The target is a DUF86 domain-containing protein from Gammaproteobacteria.

Target sequence: MLTLNLTRAVQLCVDTGAHLVTATLFPPPDTMGQTFDILMEAGIIHADLAGRMKKAVGFRNLAIHNGDAINWSIVYAIAQHHLTDFEDFAKAVVALL

Starting minibinder sequence: MRRARKRDLRRRLKRFLRALLKIIRDRKKDGGHGVDRPAIKSLERLLRELEAIEEEEEEEDEE

The predicted pose of the binder on its target:
Amino acid sequence: MLTLNLTRAVQLCVDTGAHLVTATLFPPPDTMGQTFDILMEAGIIHADLAGRMKKAVGFRNLAIHNGDAINWSIVYAIAQHHLTDFEDFAKAVVALL
Amino acid sequence: MRRARKRDLRRRLKRFLRALLKIIRDRKKDGGHGVDRPAIKSLERLLRELEAIEEEEEEEDEE
Repeated sequence: MLTLNLTRAVQLCVDTGAHLVTATLFPPPDTMGQTFDILMEAGIIHADLAGRMKKAVGFRNLAIHNGDAINWSIVYAIAQHHLTDFEDFAKAVVALL
Repeated sequence: MRRARKRDLRRRLKRFLRALLKIIRDRKKDGGHGVDRPAIKSLERLLRELEAIEEEEEEEDEE
């Protein structure tokens, strides 16, 4: 269940960011990672956070893209080390509200 | 930012926060209390802030 919950959390994070991008004048992103680049360039998040979020999304692709061949070490590392990145993103968005 | 967009953004953010809490709580369920993380408290606080903002906006929208 950790893998499904992590995949959902990452997708909801990117969806939130993409919705926020629609409030800017920038064109929509082509990739999940570009979402955070746009938010950085719009001044919504700091470059440090944008970089951390892009890494977290990239790790999600490694964890789930193979179907049966899930790297559980990557899934666990994301849950242990990148949850604060997602939390920091949530804080940045709350500050706009 | 427009009020409708903020409301939609808050809804999306609440779903995201609940998904994060589920991950952390699933790891914690076997012992209960012993390794509570500041992250759980911070996430719960953010959810409460969003709910408080929503209540405030609903009151202002009343006639």

All structures, and the effect of every change, are computed predictions rather than measurements.

The first step makes the binder changes L9Y/R12S/L17W, and computed binding drops sharply. In the starting design, binder L9 lies against target H19, V93 and L97, binder R12 also rests on that histidine, and binder L17 only grazes target A90. The variant has no reliable placement, so its contacts cannot be read. Tyrosine may be too large for the leucine's site, but the three changes cannot be separated. The starting design remains the parent sequence.

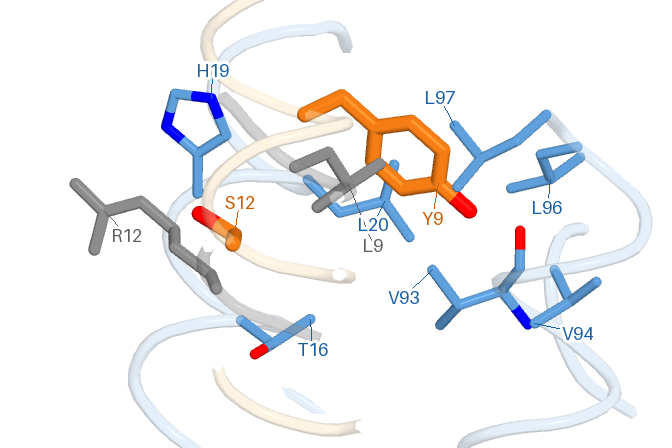
L9Y and R12S are laid onto the earlier pose near target T16, H19, V93 and L97, with old side chains gray, new ones orange and target residues blue. Only one of the repeated predictions is pictured each time, with dashes for its possible hydrogen bonds; a bond that most other predictions lack is treated as absent in the text.

R12S/L17M/A19I/I23W scores below the parent sequence and is dropped. Binder S12 hydrogen-bonds to target T16, binder M17 meets target A90, and binder I19 spreads from target A9 to R8 and L12. The tryptophan keeps the isoleucine's contacts with target L2, N5 and L6 and adds A9, I78, A79 and F86. Meanwhile, binder position 12 leaves target H19, and binder R5 loses its hydrogen bond to target T22. These losses, or crowding by the larger side chains, may outweigh the added contact.

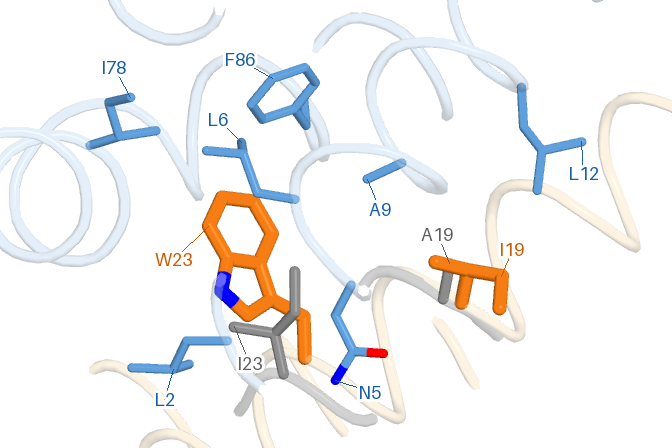
I23W and A19I are shown with target L2, N5, L6, A9, L12, I78 and F86.

With L9Y/F16I, the design is far less likely to bind, by the model, and is discarded without a dependable pose. In the parent sequence, binder F16 covers a hydrophobic patch formed by target A9, L12, C13, F86 and A90, which a shorter, branched isoleucine might fill poorly. However, L9Y has now appeared in two large losses and could account for this one by itself.

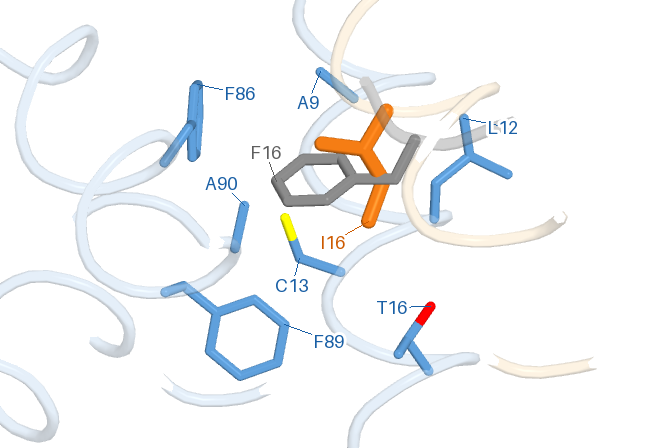
F16I is shown among target A9, L12, C13, F86 and A90.

L9F/A39P comes out behind in the prediction, again with an uncertain pose, and is not kept. Phenylalanine lacks the tyrosine hydroxyl, so ring size or shape may be the difficulty beside target H19, V93 and L97. Alternatively, proline may distort the binder's second helix, even though the alanine it replaces hardly reaches target E87.

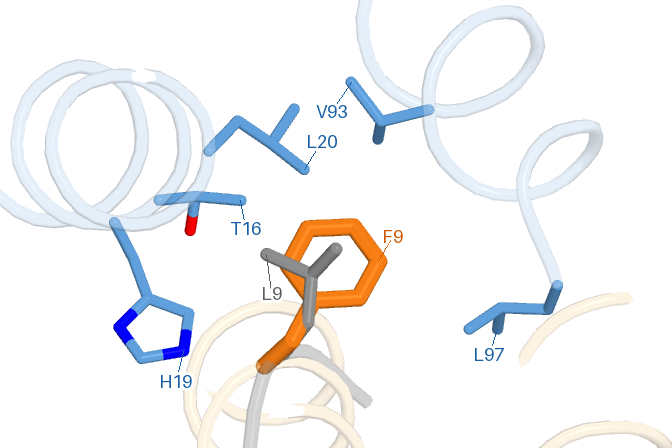
L9F is shown with target T16, H19, L20, V93 and L97.

The next step, R5F/A39I, raises computed binding. Binder F5 gives up the arginine's hydrogen bond to target T22 but stays against H19 and A23, and makes a backbone hydrogen bond to the histidine. Binder I39 reaches target L83, T84 and E87, a surface that alanine left almost untouched, and binder L46 gains target A90. Better nonpolar coverage by either helix could explain the gain. Both changes enter the parent sequence.

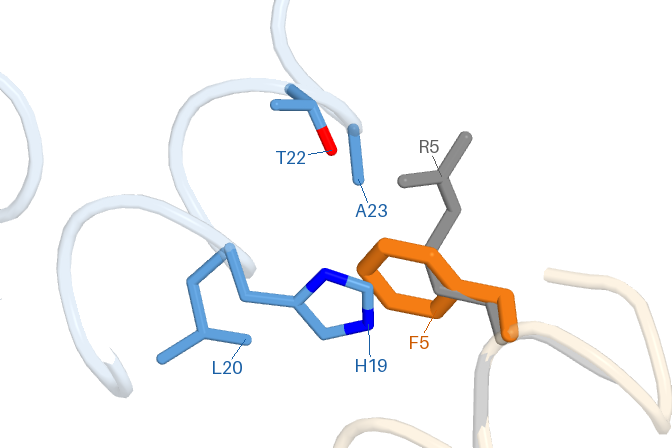
R5F is shown beside target H19, L20, T22 and A23.

D8E/L43F scores above that design and is carried forward. Neither position changes partners: binder E8 still lies on target H19, and binder F43 on target E87. The differences appear elsewhere. Binder R12 gains hydrogen bonds involving the backbone with target D15 and T16, while binder L13 and F16 lose target V94 and A90, respectively, and binder R27 loses a hydrogen bond to target A79. The larger side chains may reseat the helices, but the contacts give no clear cause.

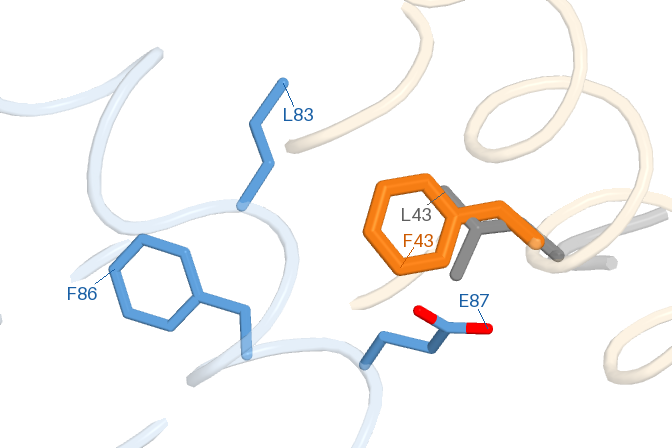
L43F is shown with target L83, F86 and E87.

L9E/V35L is expected to hurt binding severely, and the parent sequence stands. Binder L9 sits among target H19, L20, V93 and L97, whereas binder V35, in the loop, has no consistent partner. The variant cannot be placed with confidence, but burying a carboxylate in such a nonpolar site is a likely cost. Tyrosine, phenylalanine and glutamate at position 9 have all accompanied losses, which suggests that both the shape and the hydrophobicity of leucine matter.

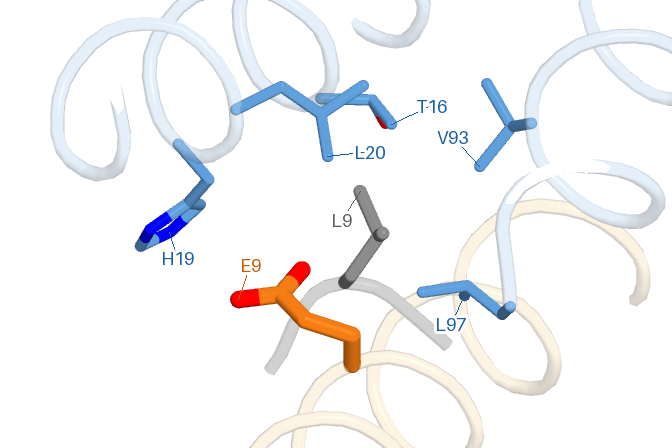
L9E is shown among target T16, H19, L20, V93 and L97.

E49Q/L50I leaves computed binding essentially unchanged and is not adopted. Binder position 49 only brushes target V94 whether charged or neutral, and binder I50 rests on that valine as the leucine did. This end of the second helix appears to tolerate conservative changes.

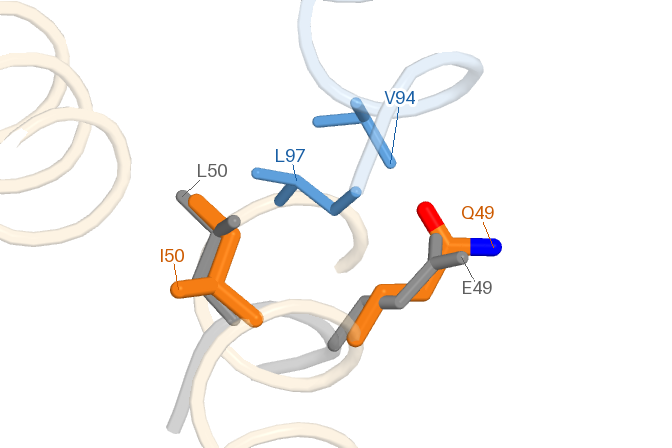
L50I and E49Q are shown near target V94 and L97.

L20S/D26M/R27L comes out ahead in the prediction and becomes the parent sequence. Binder M26 trades the aspartate's hydrogen bond to target N5 for packing against target M1, L2 and N5. Where binder R27 merely skimmed target Q80, the leucine settles among target L2, Y76, A79, Q80 and L83. Binder S20 largely withdraws from target F86, which binder F43 now reaches, and binder F16 picks up target F89. Replacing two charged residues beside a mostly nonpolar patch plausibly drives the gain, although no change is tested alone.

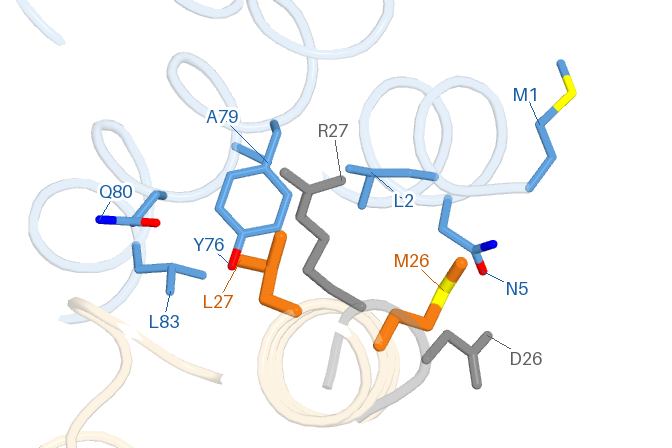
R27L and D26M are shown with target M1, L2, N5, Y76, A79, Q80 and L83.

F16H/L50V scores about level with the parent sequence, which is retained. Binder H16 keeps target L12, C13 and F86, loses F89, and hydrogen-bonds to the backbone of target A9. A flat ring with a new polar bond may thus stand in for phenylalanine. Binder position 50 is marginal to target V94 and L97 with either side chain.

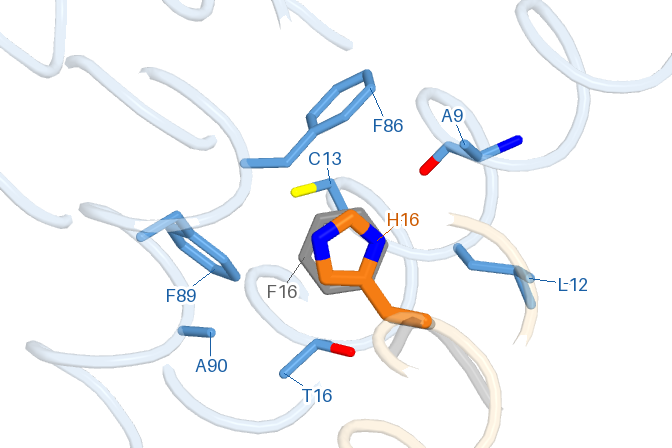
F16H is shown among target A9, L12, C13, F86 and F89.

Computed binding goes down with S20R/L27F, and neither change is kept. Binder R20 restores contact with target F86 but brings a charge to a hydrophobic surface. Binder F27 holds target L2, Y76 and A79 while losing Q80 and L83, so the rigid ring covers less of this patch than leucine does. Either effect could be responsible.

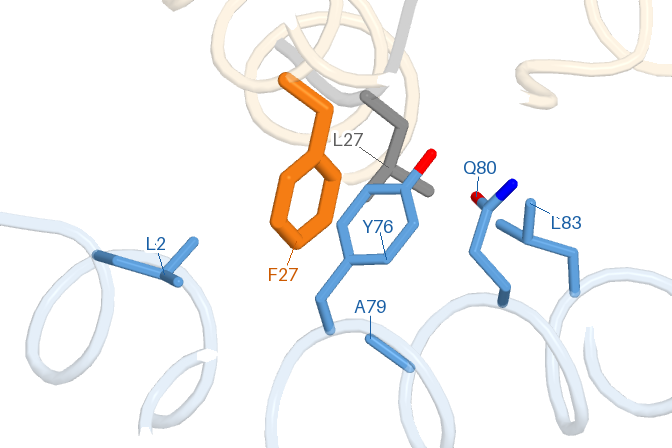
L27F is shown with target L2, Y76, A79, Q80 and L83.

F5R/R12L/L46T makes binding less likely, by the model, and is set aside. The restored binder R5 hydrogen-bonds to target T22 but lacks the phenylalanine's contacts with target H19 and L20. Binder L12 lies against target D15, T16 and H19 without the arginine's hydrogen bonds. Binder T46 scarcely reaches target K91 and V94, which leucine covered. The interface loosens along both helices, so the loss cannot be assigned to one position.

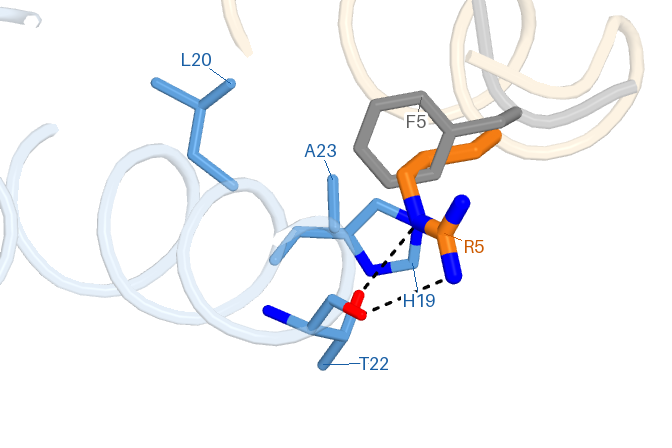
F5R is shown beside target H19, L20, T22 and A23.

F16L/L27K/S42H/F43H scores far below the parent sequence and is rejected. Binder L16 and H43 both lose target F86, which the two phenylalanines had contacted. Binder K27 hydrogen-bonds to target Q80 but leaves L2, A79 and L83, while binder H42 preserves the serine's hydrogen bond to target E87. Lost hydrophobic packing is the probable cause. This reading fits the earlier tolerance of F16H, which kept a ring against target F86.

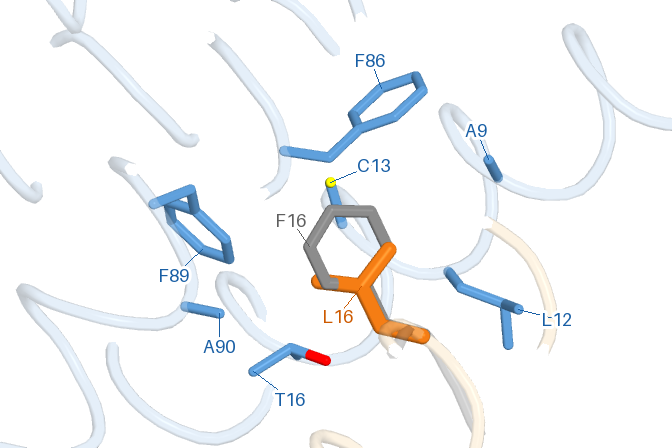
F16L is shown among target A9, L12, C13, F86 and F89.

R12S/L46Q falls behind in the prediction, leaving the parent sequence in place. Binder S12 hydrogen-bonds to target T16 but no longer reaches D15 or H19, and binder F5 and E8 also lose interactions with that histidine. Binder Q46 contacts target A90 and bonds to the backbone of target K91, at the expense of V94. The new hydrogen bonds apparently do not compensate for reduced coverage around target H19 or for a more polar residue at binder position 46.

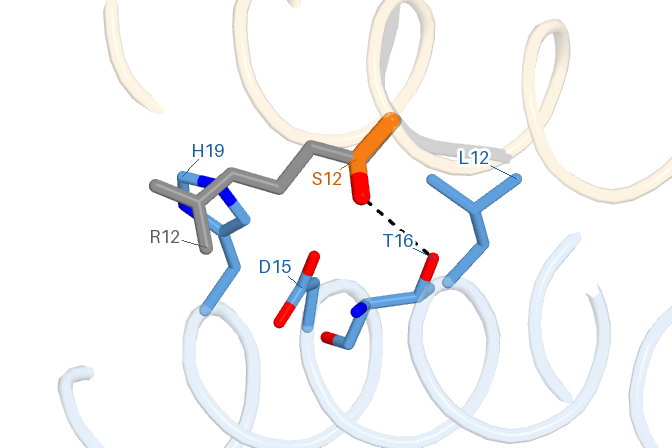
R12S is shown with target L12, D15, T16 and H19.

A19G/I23V makes little difference to computed binding and is not carried forward. Binder G19 retains only faint contact with target A9, and binder V23 keeps target N5 but loses L6. These contacts seem to contribute little, since trimming both side chains is tolerated and the earlier variant that enlarged both brought no gain.

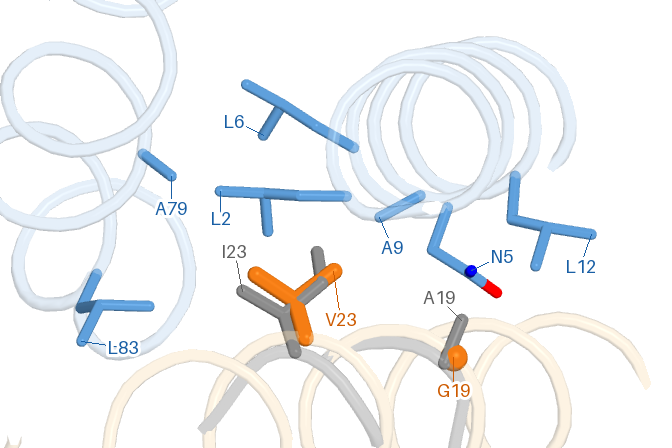
I23V and A19G are shown near target L2, N5, L6, A9 and L12.

R12H/K22V/I24T/L46Y is expected to help binding, and all four changes are kept. Binder Y46 retains target K91 and V94, adds A90 and E87, and hydrogen-bonds to the glutamate. Unlike threonine or glutamine here, it supplies a polar group while preserving the leucine's packing. Binder H12 covers target D15, T16 and H19 and keeps the backbone hydrogen bond to the threonine. Binder V22 mostly releases target N5, and binder T24 stays on target L83. The tyrosine is a plausible source of the gain, though its effect is not isolated.

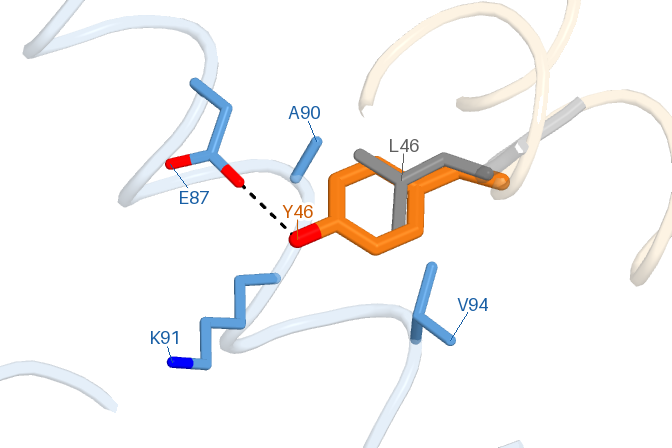
L46Y is shown with target E87, A90, K91 and V94.

This design is the best overall and scores far above the start, with a confidently predicted interface. It carries R5F/D8E/R12H/L20S/K22V/I24T/D26M/R27L/A39I/L43F/L46Y.

Final sequence: MRRAFKRELRRHLKRFLRASLVITRMLKKDGGHGVDRPIIKSFERYLRELEAIEEEEEEEDEE

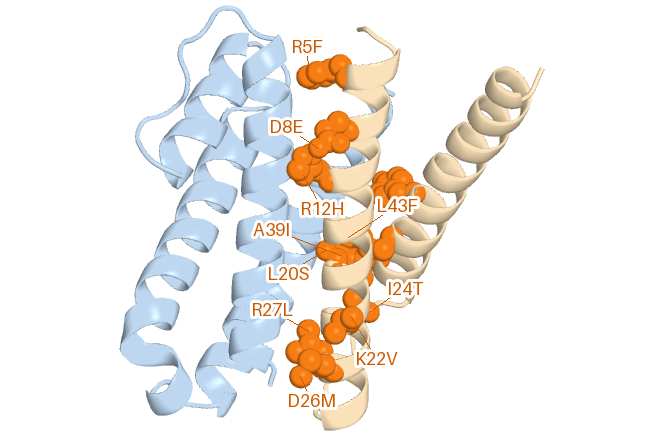
The whole final complex is shown with the target pale blue, the binder pale orange and side chains that differ from the start as orange spheres.

The predictions favor a binder that covers this target's helical face with well-fitted nonpolar side chains, although each positional preference is inferred from grouped changes. On the first helix, they favor phenylalanine at position 5 against target H19 and A23, and leucine at 9 among target H19, L20, V93 and L97. Position 12 suits histidine or arginine, which reach target H19 while hydrogen-bonding nearby. Position 16 suits an aromatic ring against target L12, C13 and F86. Methionine at 26 and leucine at 27 extend the interface over the patch around target L2 and Y76.

On the second helix, the favored residues are isoleucine at 39 and phenylalanine at 43, near target L83 and E87, and tyrosine at 46, which spans target E87 to V94 and joins binder S42 in hydrogen-bonding to the glutamate. Binder positions 19, 23, 49 and 50 tolerate modest changes. The predictions argue against aromatic or charged residues at 9, serine at 12, lysine or phenylalanine at 27, proline at 39, and threonine or glutamine at 46. They also disfavor removing the rings that meet target F86, and new hydrogen bonds that come at the cost of hydrophobic packing.